# Substitutions in a minibinder against a surface-adhesin protein E-like domain

The target is a surface-adhesin protein E-like domain-containing protein from Alphaproteobacteria: MIKKLIIFFTLFIVFFSNKAFADWEKFGETESATYYINFNETSYDDKYIYYWVLTDYFKEQENSFITSKYFSKKVYKQTDCKRFRTSAMQIILYENKMSEGNILINESYKESSFTTPIFESIGFEELEQICSHIEK

The starting design is a 65-residue minibinder: MDDDNRPLKRRSGSTPRQRRRRARMRRITADFLRERGIKIDPAAGKIDPAVLAAYQAEVQRRLAA

Here is the predicted structure of the unmutated complex.
């Protein structure tokens, strides 16, 4: 009786867990952090792709505008794959790893400021991955 | 912002399309650095903002139709 109930409850939890969490896919790593894209929350218009990038730092980070240290960051990106350049539209700093804990900073930008990451950087790899995603 | 230009430590396998794009970008980057006599020092951790702006302009010039 109890063993069958535990099995049913476990299956139920797994089912909800799969539907409740964002799918972060690792695309690269630097000396300081691991980087992820959420390919399941992309938006498209005729010119740009929009997506979240998560930076999960190995060590606590400091910011001159907050008293708490942060462990992770999300950036909402607007990317032009034809010109291979990107703009950060929103930046969120999180207290804990993997965008958990309190939000410490949440800044949004009204106007685009496009940049092209240098060759062999983590940003270049980000654009390779997101642009390959829509080119398939 | 500064994270975007941090050196990548590991890369997964590449498709033929990705390899062609990387080859083009490697050539553009090599030409830019050679023409200006510039070396990028990965150990320094930062790149001169003026050099970055010039690089971005050159990439856009080379990629524009």
């Amino acid at each position: 009786m109890i063993k069958k109930l535990i099995i049913f409850f476990t299956l139920f939890i797994v089912f909800f867990s799969n539907k409740a969490f964002a799918d972060w896919e690792k695309f690269g790593e630097t000396e300081s952090a691991t980087y992820y894209i959420n390919f399941n929350e992309t938006s498209y218009d005729d010119k740009y792709i929009y997506y979240w990038v998560l930076t999960d730092y190995f060590k606590e980070q400091e910011n001159s505008f907050i008293t708490s240290k942060y462990f992770s960051k999300k950036v909402y990106k607007q990317t032009d794959c034809k010109r291979f350049r990107t703009s950060a539209m929103q930046i969120i700093l999180y207290e804990n790893k993997m965008s958990e804990g309190n939000i410490l900073i949440n800044e949004s930008y009204k106007e685009s400021s496009f940049t092209t990451p240098i060759f062999e950087s983590i940003g270049f790899e980000e654009l390779e991955q997101i642009c390959s995603h829509i080119e398939k | 912002m500064d994270d975007d230009n941090r050196p990548l430590k590991r890369r997964s396998g590449s498709t033929p399309r990705q390899r062609r794009r990387r080859a083009r970008m490697r050539r553009i980057t090599a030409d830019f650095l050679r023409e200006r006599g510039i070396k990028i020092d990965p150990a320094a951790g930062k790149i001169d903002p003026a050099v970055l702006a010039a690089y971005q302009a050159e990439v856009q010039r080379r990629l524009a139709a």

The site combines a hydrophobic patch (target F84, I118, F119, I122 and F124) with many acidic residues, including target E29, E120, E125, E128 and E135. The binder's N-terminal loop hydrogen-bonds to the target backbone, its arginine-rich helix 1 meets the phenylalanines and glutamates, and its helices 2 and 3 reach target I118.

All structures and binding outcomes here are predictions from a modeled interface, not measurements. Each mutant is made from the current lead and compared with it.

## 1. T29K

What does lysine do in place of binder T29, which rests against target F119 from helix 1?

The predicted effect is negative, and the starting design stays. The mutant cannot be placed reliably on the target, so its contacts are unknown. A long, charged side chain may fit poorly against the aromatic ring.

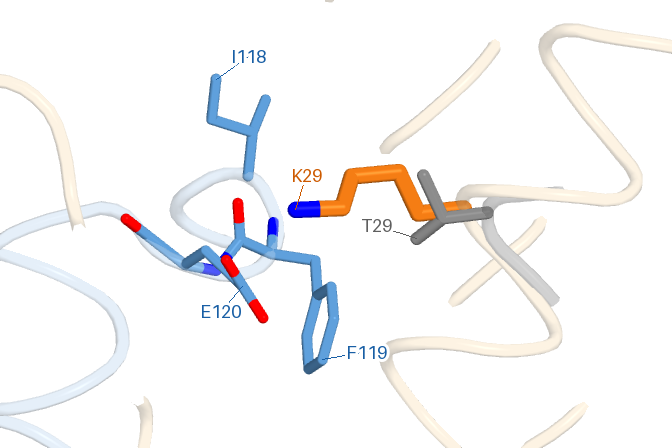
T29K laid onto the earlier pose near target I118, F119 and E120, with the old side chain gray, the new one orange and target residues blue. Throughout, dashed lines are the polar contacts of just the one model drawn; only those that persist from model to model count as bonds in the text.

## 2. R10N+R11N

In the binder loop, R10 forms a salt bridge with target E29 and R11 lies against target E125. What if both become asparagine?

The pair is predicted to be harmless but is not kept. N10 hydrogen-bonds to target E29, while N11 only grazes target E125. Neither positive charge appears essential.

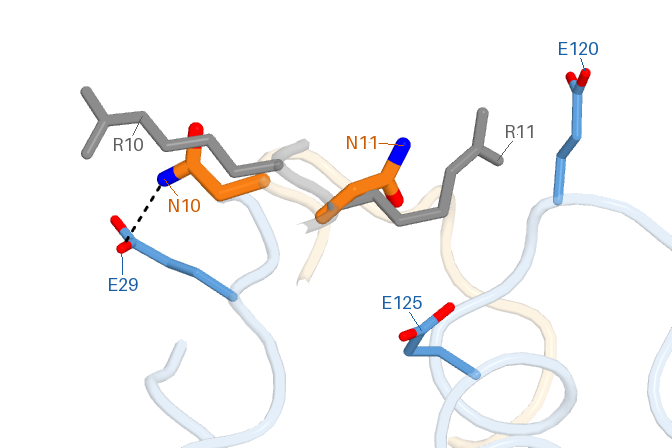
R10N+R11N with target E29, E120 and E125.

## 3. D3E

Binder D3 hydrogen-bonds to target Y57 and pairs with target K73. How does a longer acid fare at this loop position?

The ranking hardly moves, so D3 stays. Glutamate makes both interactions, suggesting room for the extra methylene.

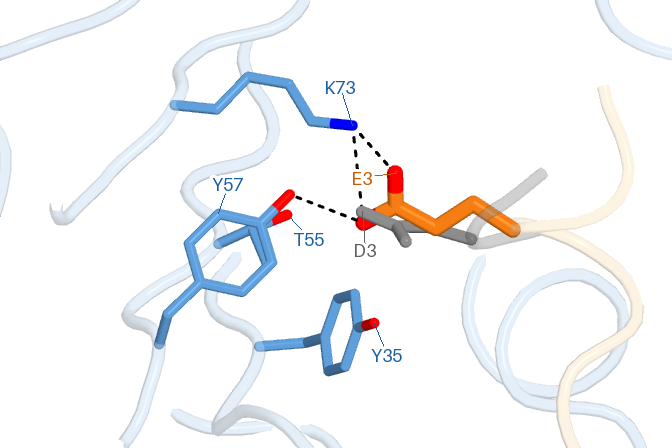
D3E with target Y35, T55, Y57 and K73.

## 4. L8M

Binder loop residue L8 touches target I122 and E125, and its backbone bonds to that of target E120. What does methionine change?

There is no clear predicted gain or loss, and the current lead stands. M8 preserves these contacts, as a similarly sized hydrophobic residue might. New salt bridges from binder K9 to target E29 and binder R11 to target E120 bring no evident benefit.

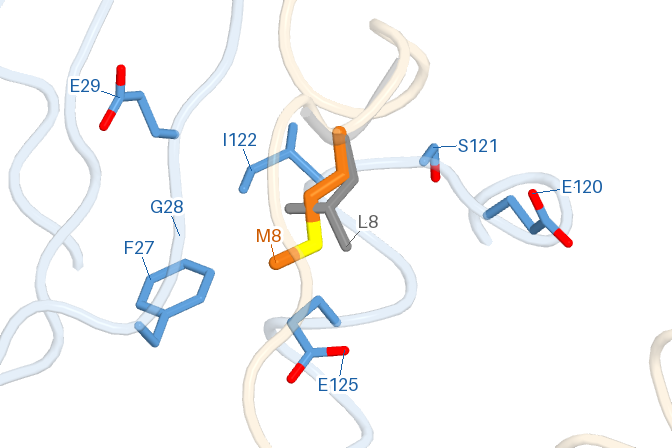
L8M with target E29, E120, I122 and E125.

## 5. D3L

What happens when leucine replaces binder D3, the polar partner of target Y57 and K73?

The mutant ranks about level and is set aside. L3 trades those interactions for contact with target T115, and binder R6 gains a hydrogen bond to target S32. These may offset the lost salt bridge.

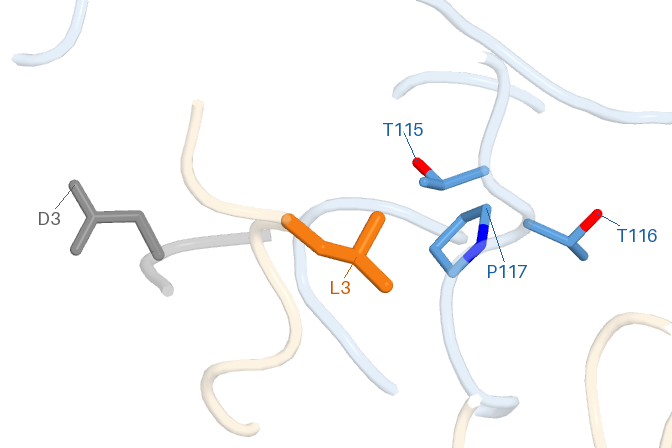
D3L near target T115, T116 and P117, with the old binder laid onto the new pose.

## 6. L8A

How does alanine compare with binder L8, whose side chain reaches target I122 and E125?

It ranks higher, and this mutant becomes the current lead. A8 retains the backbone bond to target E120 and contact with I122, but leaves E125. Binder S12 now hydrogen-bonds to target E125 and Q129, and binder R22 meets target F124, although binder R21 loses its packing against target E128. Removing hydrophobic bulk beside a glutamate plausibly lets a polar partner approach.

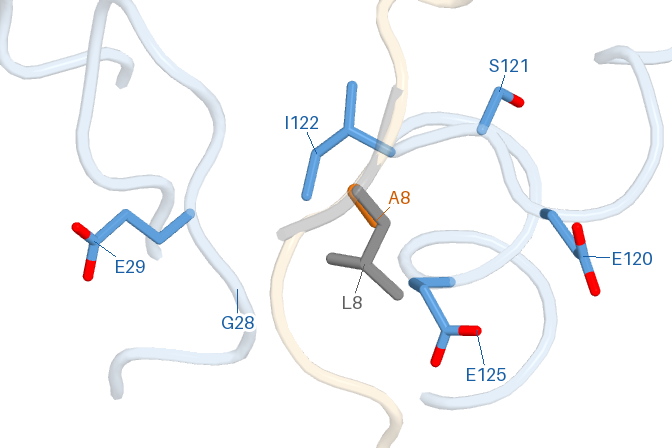
L8A with target E120, S121, I122 and E125.

## 7. K46A

Binder K46, in helix 2, has no lasting contact with the target. Does alanine make a difference?

The predicted effect is neutral, and the substitution is not adopted here. A46 makes no stable contact either, consistent with a position outside this design's interface.

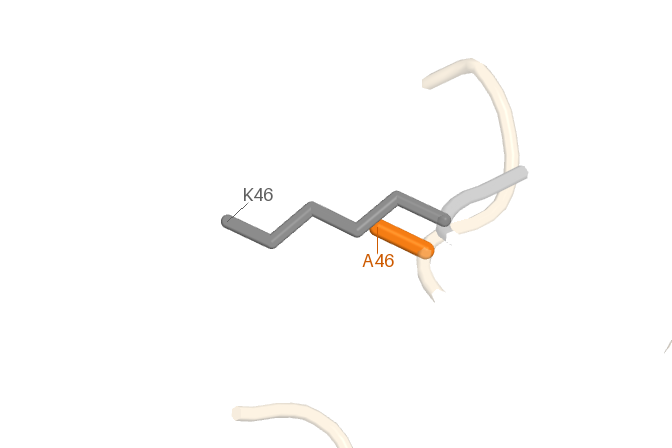
K46A, with no target residue close enough to draw.

## 8. Q18R

In helix 1, binder Q18 leans on target E128 and hydrogen-bonds to target S132. How does arginine fare?

The mutant is predicted to bind more weakly and is dropped. R18 still touches target E128 but lacks the bond to S132, and binder S12 loses its bonds to target E125 and Q129. Glutamine's hydrogen-bond geometry seems to matter more than added positive charge, even on this acidic surface.

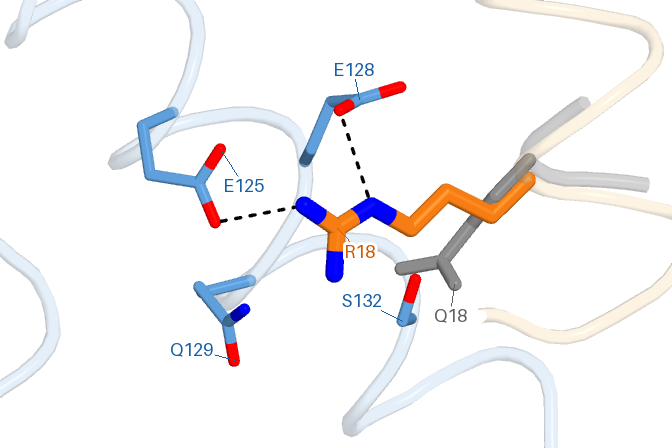
Q18R with target E125, E128, Q129 and S132.

## 9. N5M+R6N+K9H+R26M

Binder N5, R6 and K9 hydrogen-bond to the target backbone at I118, I122 and E29, respectively, while binder R26 in helix 1 touches target F119. What follows from replacing all four?

The result is a predicted loss, so none is kept. The binder shifts, all three new loop residues disengage, and binder D3 and D4 lose their salt bridges to target K73 and K77. M26 stays against target F119, and binder M25 and V59 pick up target F84 and T116. Release of the loop is the likely cause, though no single substitution can be blamed.

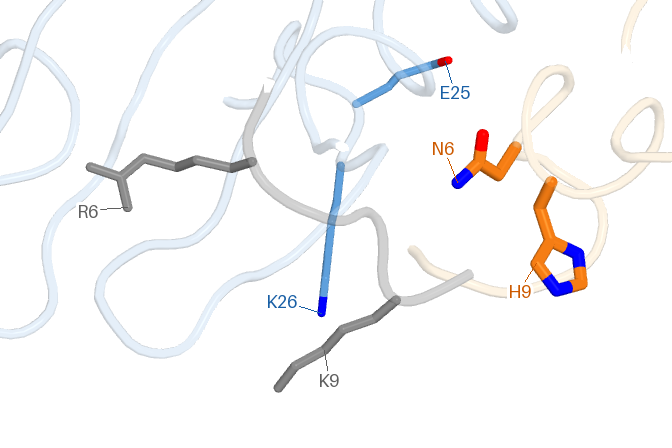
R6N+K9H near target E25 and K26, with the old binder laid onto the new pose.

## 10. M25F+I40L

Binder M25 in helix 1 contacts target F119 and F124, and binder I40, in a connecting loop, contacts target I118. What do phenylalanine and leucine do there?

Together they give a predicted gain and enter the current lead. F25 reaches target F84, T116, F119 and F124, while L40 remains against target I118. Binder Y55 and Q56 add hydrogen bonds to the target backbone. A broad ring probably fills the aromatic patch better than methionine, although its effect is not separated from that of I40L.

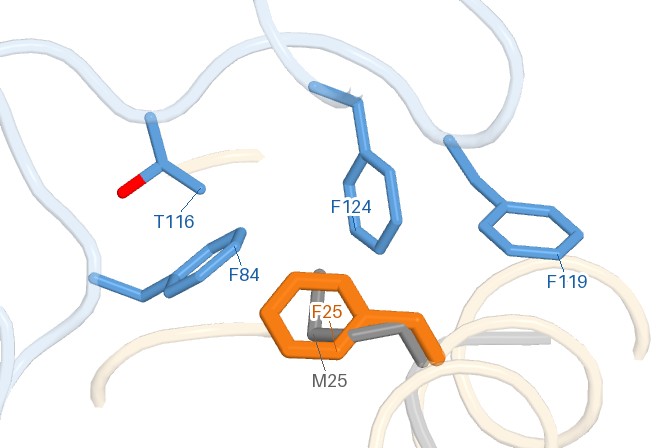
M25F with target F84, T116, F119 and F124.

## 11. A30R

What does arginine do at binder A30, a helix 1 position with no regular target partner?

It is predicted to be harmless, and A30 stays. R30 finds no partner either. Binder R11 loses its salt bridge to target E120 and binder S12 a backbone bond to target E125, at no apparent cost.

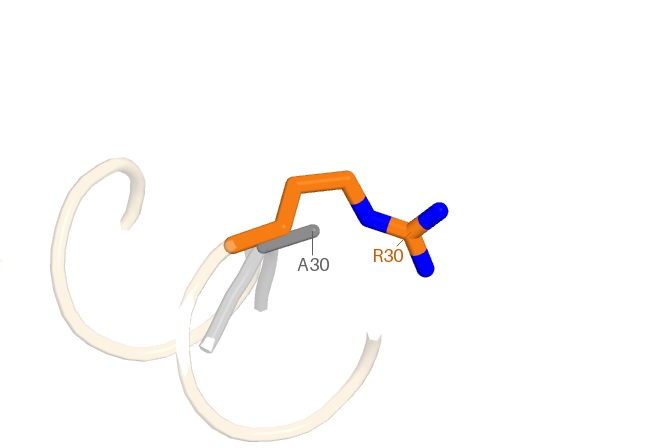
A30R, with no target residue close enough to draw.

## 12. R11S

Binder R11 now forms a salt bridge with target E120. What if it becomes serine?

Predicted binding is essentially unchanged, leaving the current lead in place. S11 just brushes target E125, and binder R22 loses packing against target E128. As in mutant 2, arginine at position 11 looks dispensable.

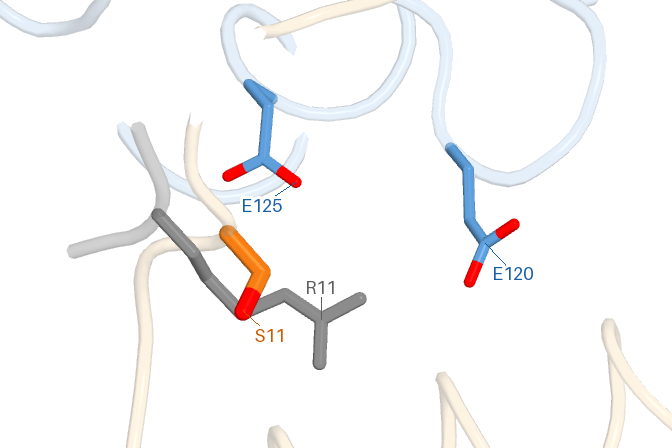
R11S with target E120 and E125.

## 13. R6S+Q18R+R21I+E58A

Binder R6 contacts target T30 and I122, and binder Q18 meets target E128 and S132. Binder R21 touches target F84 and pairs with E128 and E135, while binder E58 in helix 3 has no stable partner. How do these four substitutions fare together?

The combination ranks lower and is discarded. S6 keeps the loop contacts and A58 remains unengaged. R18 gains salt bridges to target E125 and E128 but loses the S132 hydrogen bond. I21 retains target F84 but cannot form salt bridges, and binder S12 lets go of target E125. Q18R, already unfavorable alone, may contribute, as may the charge lost at position 21.

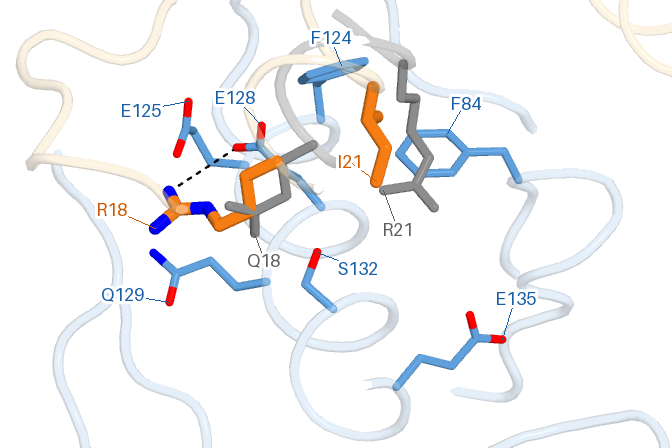
Q18R+R21I with target F84, E125, E128, S132 and E135.

## 14. N5Q+F25M

Binder N5 holds target I118, and binder F25 spans target F84, T116, F119 and F124. What comes of lengthening the first and returning the second to methionine?

This is predicted to be harmful, so N5 and F25 remain. Q5 keeps the bond to the target I118 backbone and touches P117, but M25 reaches only target F124. Binder S12 also loses target E125, and binder L52 loses target I118. Thinner coverage of the aromatic patch would agree with mutant 10, though N5Q may share responsibility.

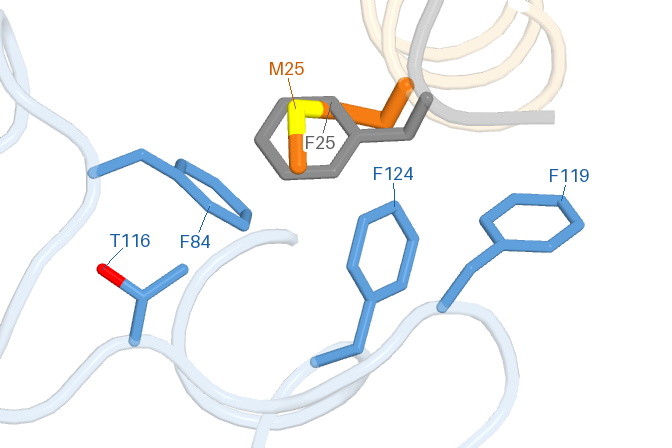
F25M with target F84, T116, F119 and F124.

## 15. M1V+S14A+K39P+G45I

Binder M1 touches target I91, whereas binder S14 and K39 in loops and G45 in helix 2 make no persistent contact. What is the effect of changing all four?

The mutant is predicted to bind more tightly and becomes the current lead. I45 takes over contact with target I118 from binder L40. V1 only skims target K73, and A14 and P39 remain unengaged. Binder R21 gains contact with target F124, and binder Q60 a hydrogen bond to target R83. Isoleucine against isoleucine is a plausible benefit, and proline may stiffen its loop, but neither effect is isolated.

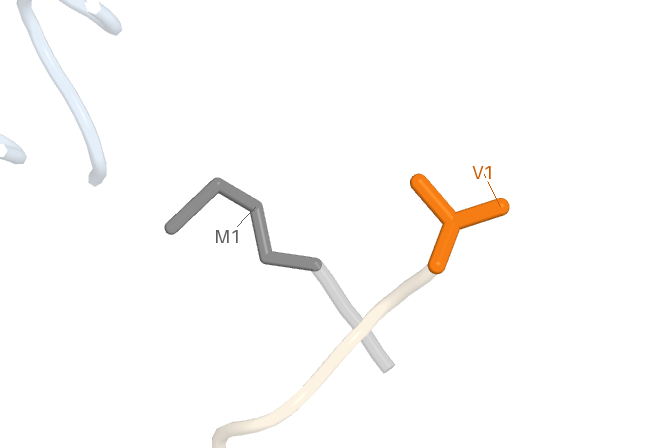
M1V, with the old binder laid onto the new pose and no target residue close enough to draw.

## 16. K46A

Binder K46, now next to I45, is just within reach of target I118. What does alanine do in this setting?

The predicted effect is positive, and A46 is carried forward. It too only grazes target I118, while binder N5 loses its bond to that residue's backbone and binder K9 loses target E31. The contacts do not explain the gain. The contrast with mutant 7 suggests that a substitution's value depends on the surrounding sequence.

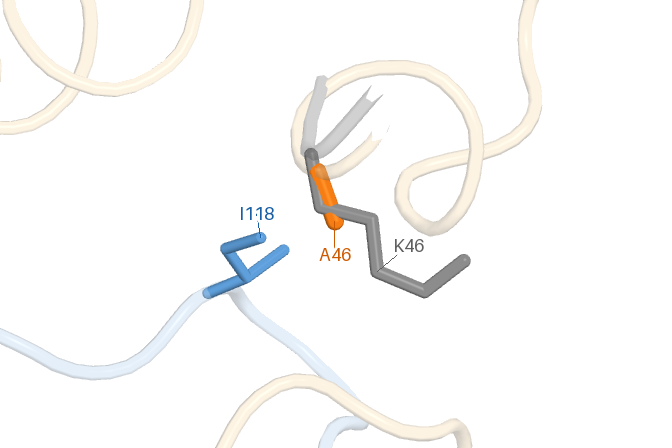
K46A with target I118.

## 17. R11S+A46S

Binder R11 and A46 make only glancing contact with target E125 and I118, respectively. What if both become serine?

The mutant ranks alongside the current lead and is not kept. Binder K9 regains target E31, but both serines stay marginal, which probably explains the tolerance.

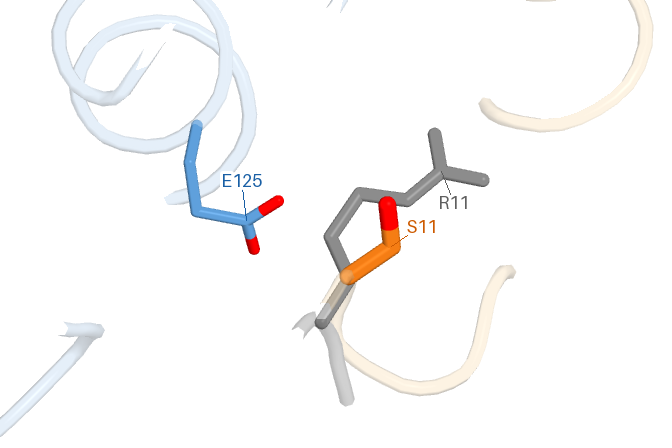
R11S with target E125.

## 18. A8N

How does asparagine compare with binder A8, which touches target I122 and bonds to the target E120 backbone?

No real change is predicted, so A8 stays. N8 preserves both interactions and adds contact with target S121. A compact polar residue apparently serves as well as alanine.

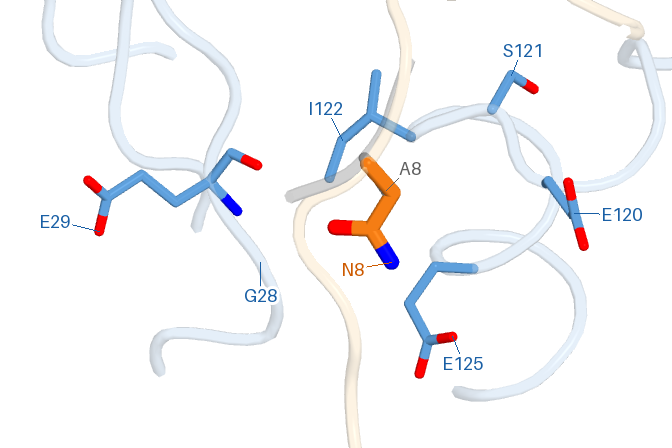
A8N with target E120, S121 and I122.

## The final design and what the predictions favor

The best design is mutant 16, which carries M1V+L8A+S14A+M25F+K39P+I40L+G45I+K46A. It ranks far higher than the start, and its interface is predicted with confidence.

Its sequence is: VDDDNRPAKRRSGATPRQRRRRARFRRITADFLRERGIPLDPAAIAIDPAVLAAYQAEVQRRLAA

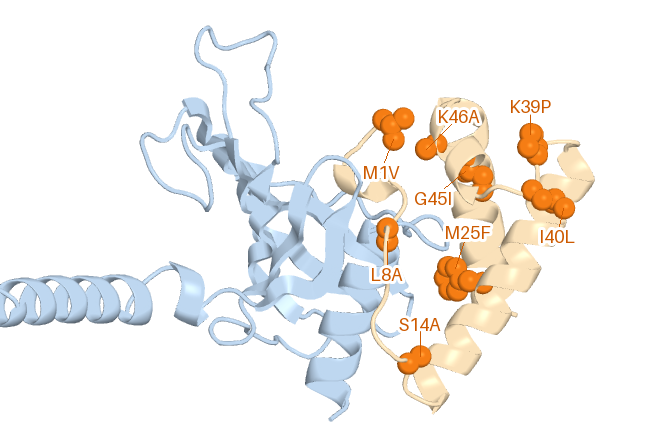
The final complex, with the target pale blue, the binder pale orange and side chains that differ from the start as orange spheres.

The predictions favor a binder that covers the hydrophobic patch. Phenylalanine at binder position 25 sits among target F84, F119 and F124, with binder R26, T29 and P42 also against F119. Binder I45, L52 and Y55 surround target I118. Support for F25 and I45 comes only from combined substitutions.

Along the acidic target helix, the favored design keeps arginines at binder positions 17, 21 and 22, paired with target E135, E128 and E125, and glutamine at 18 for the hydrogen bond to target S132. Its N-terminal loop stays anchored by backbone hydrogen bonds from D4, R6, A8 and K9. Position 8 does best with a compact residue such as alanine or asparagine. In the final setting, position 46 prefers alanine to lysine, while positions 3, 10, 11 and 30 tolerate the changes tried.

The predictions argue against lysine at binder position 29, arginine at 18 and bulky hydrophobic residues at 8. With less certainty about individual substitutions, they also disfavor replacing N5, R6 and K9 together, removing the charge at 21 or giving up the aromatic ring at 25.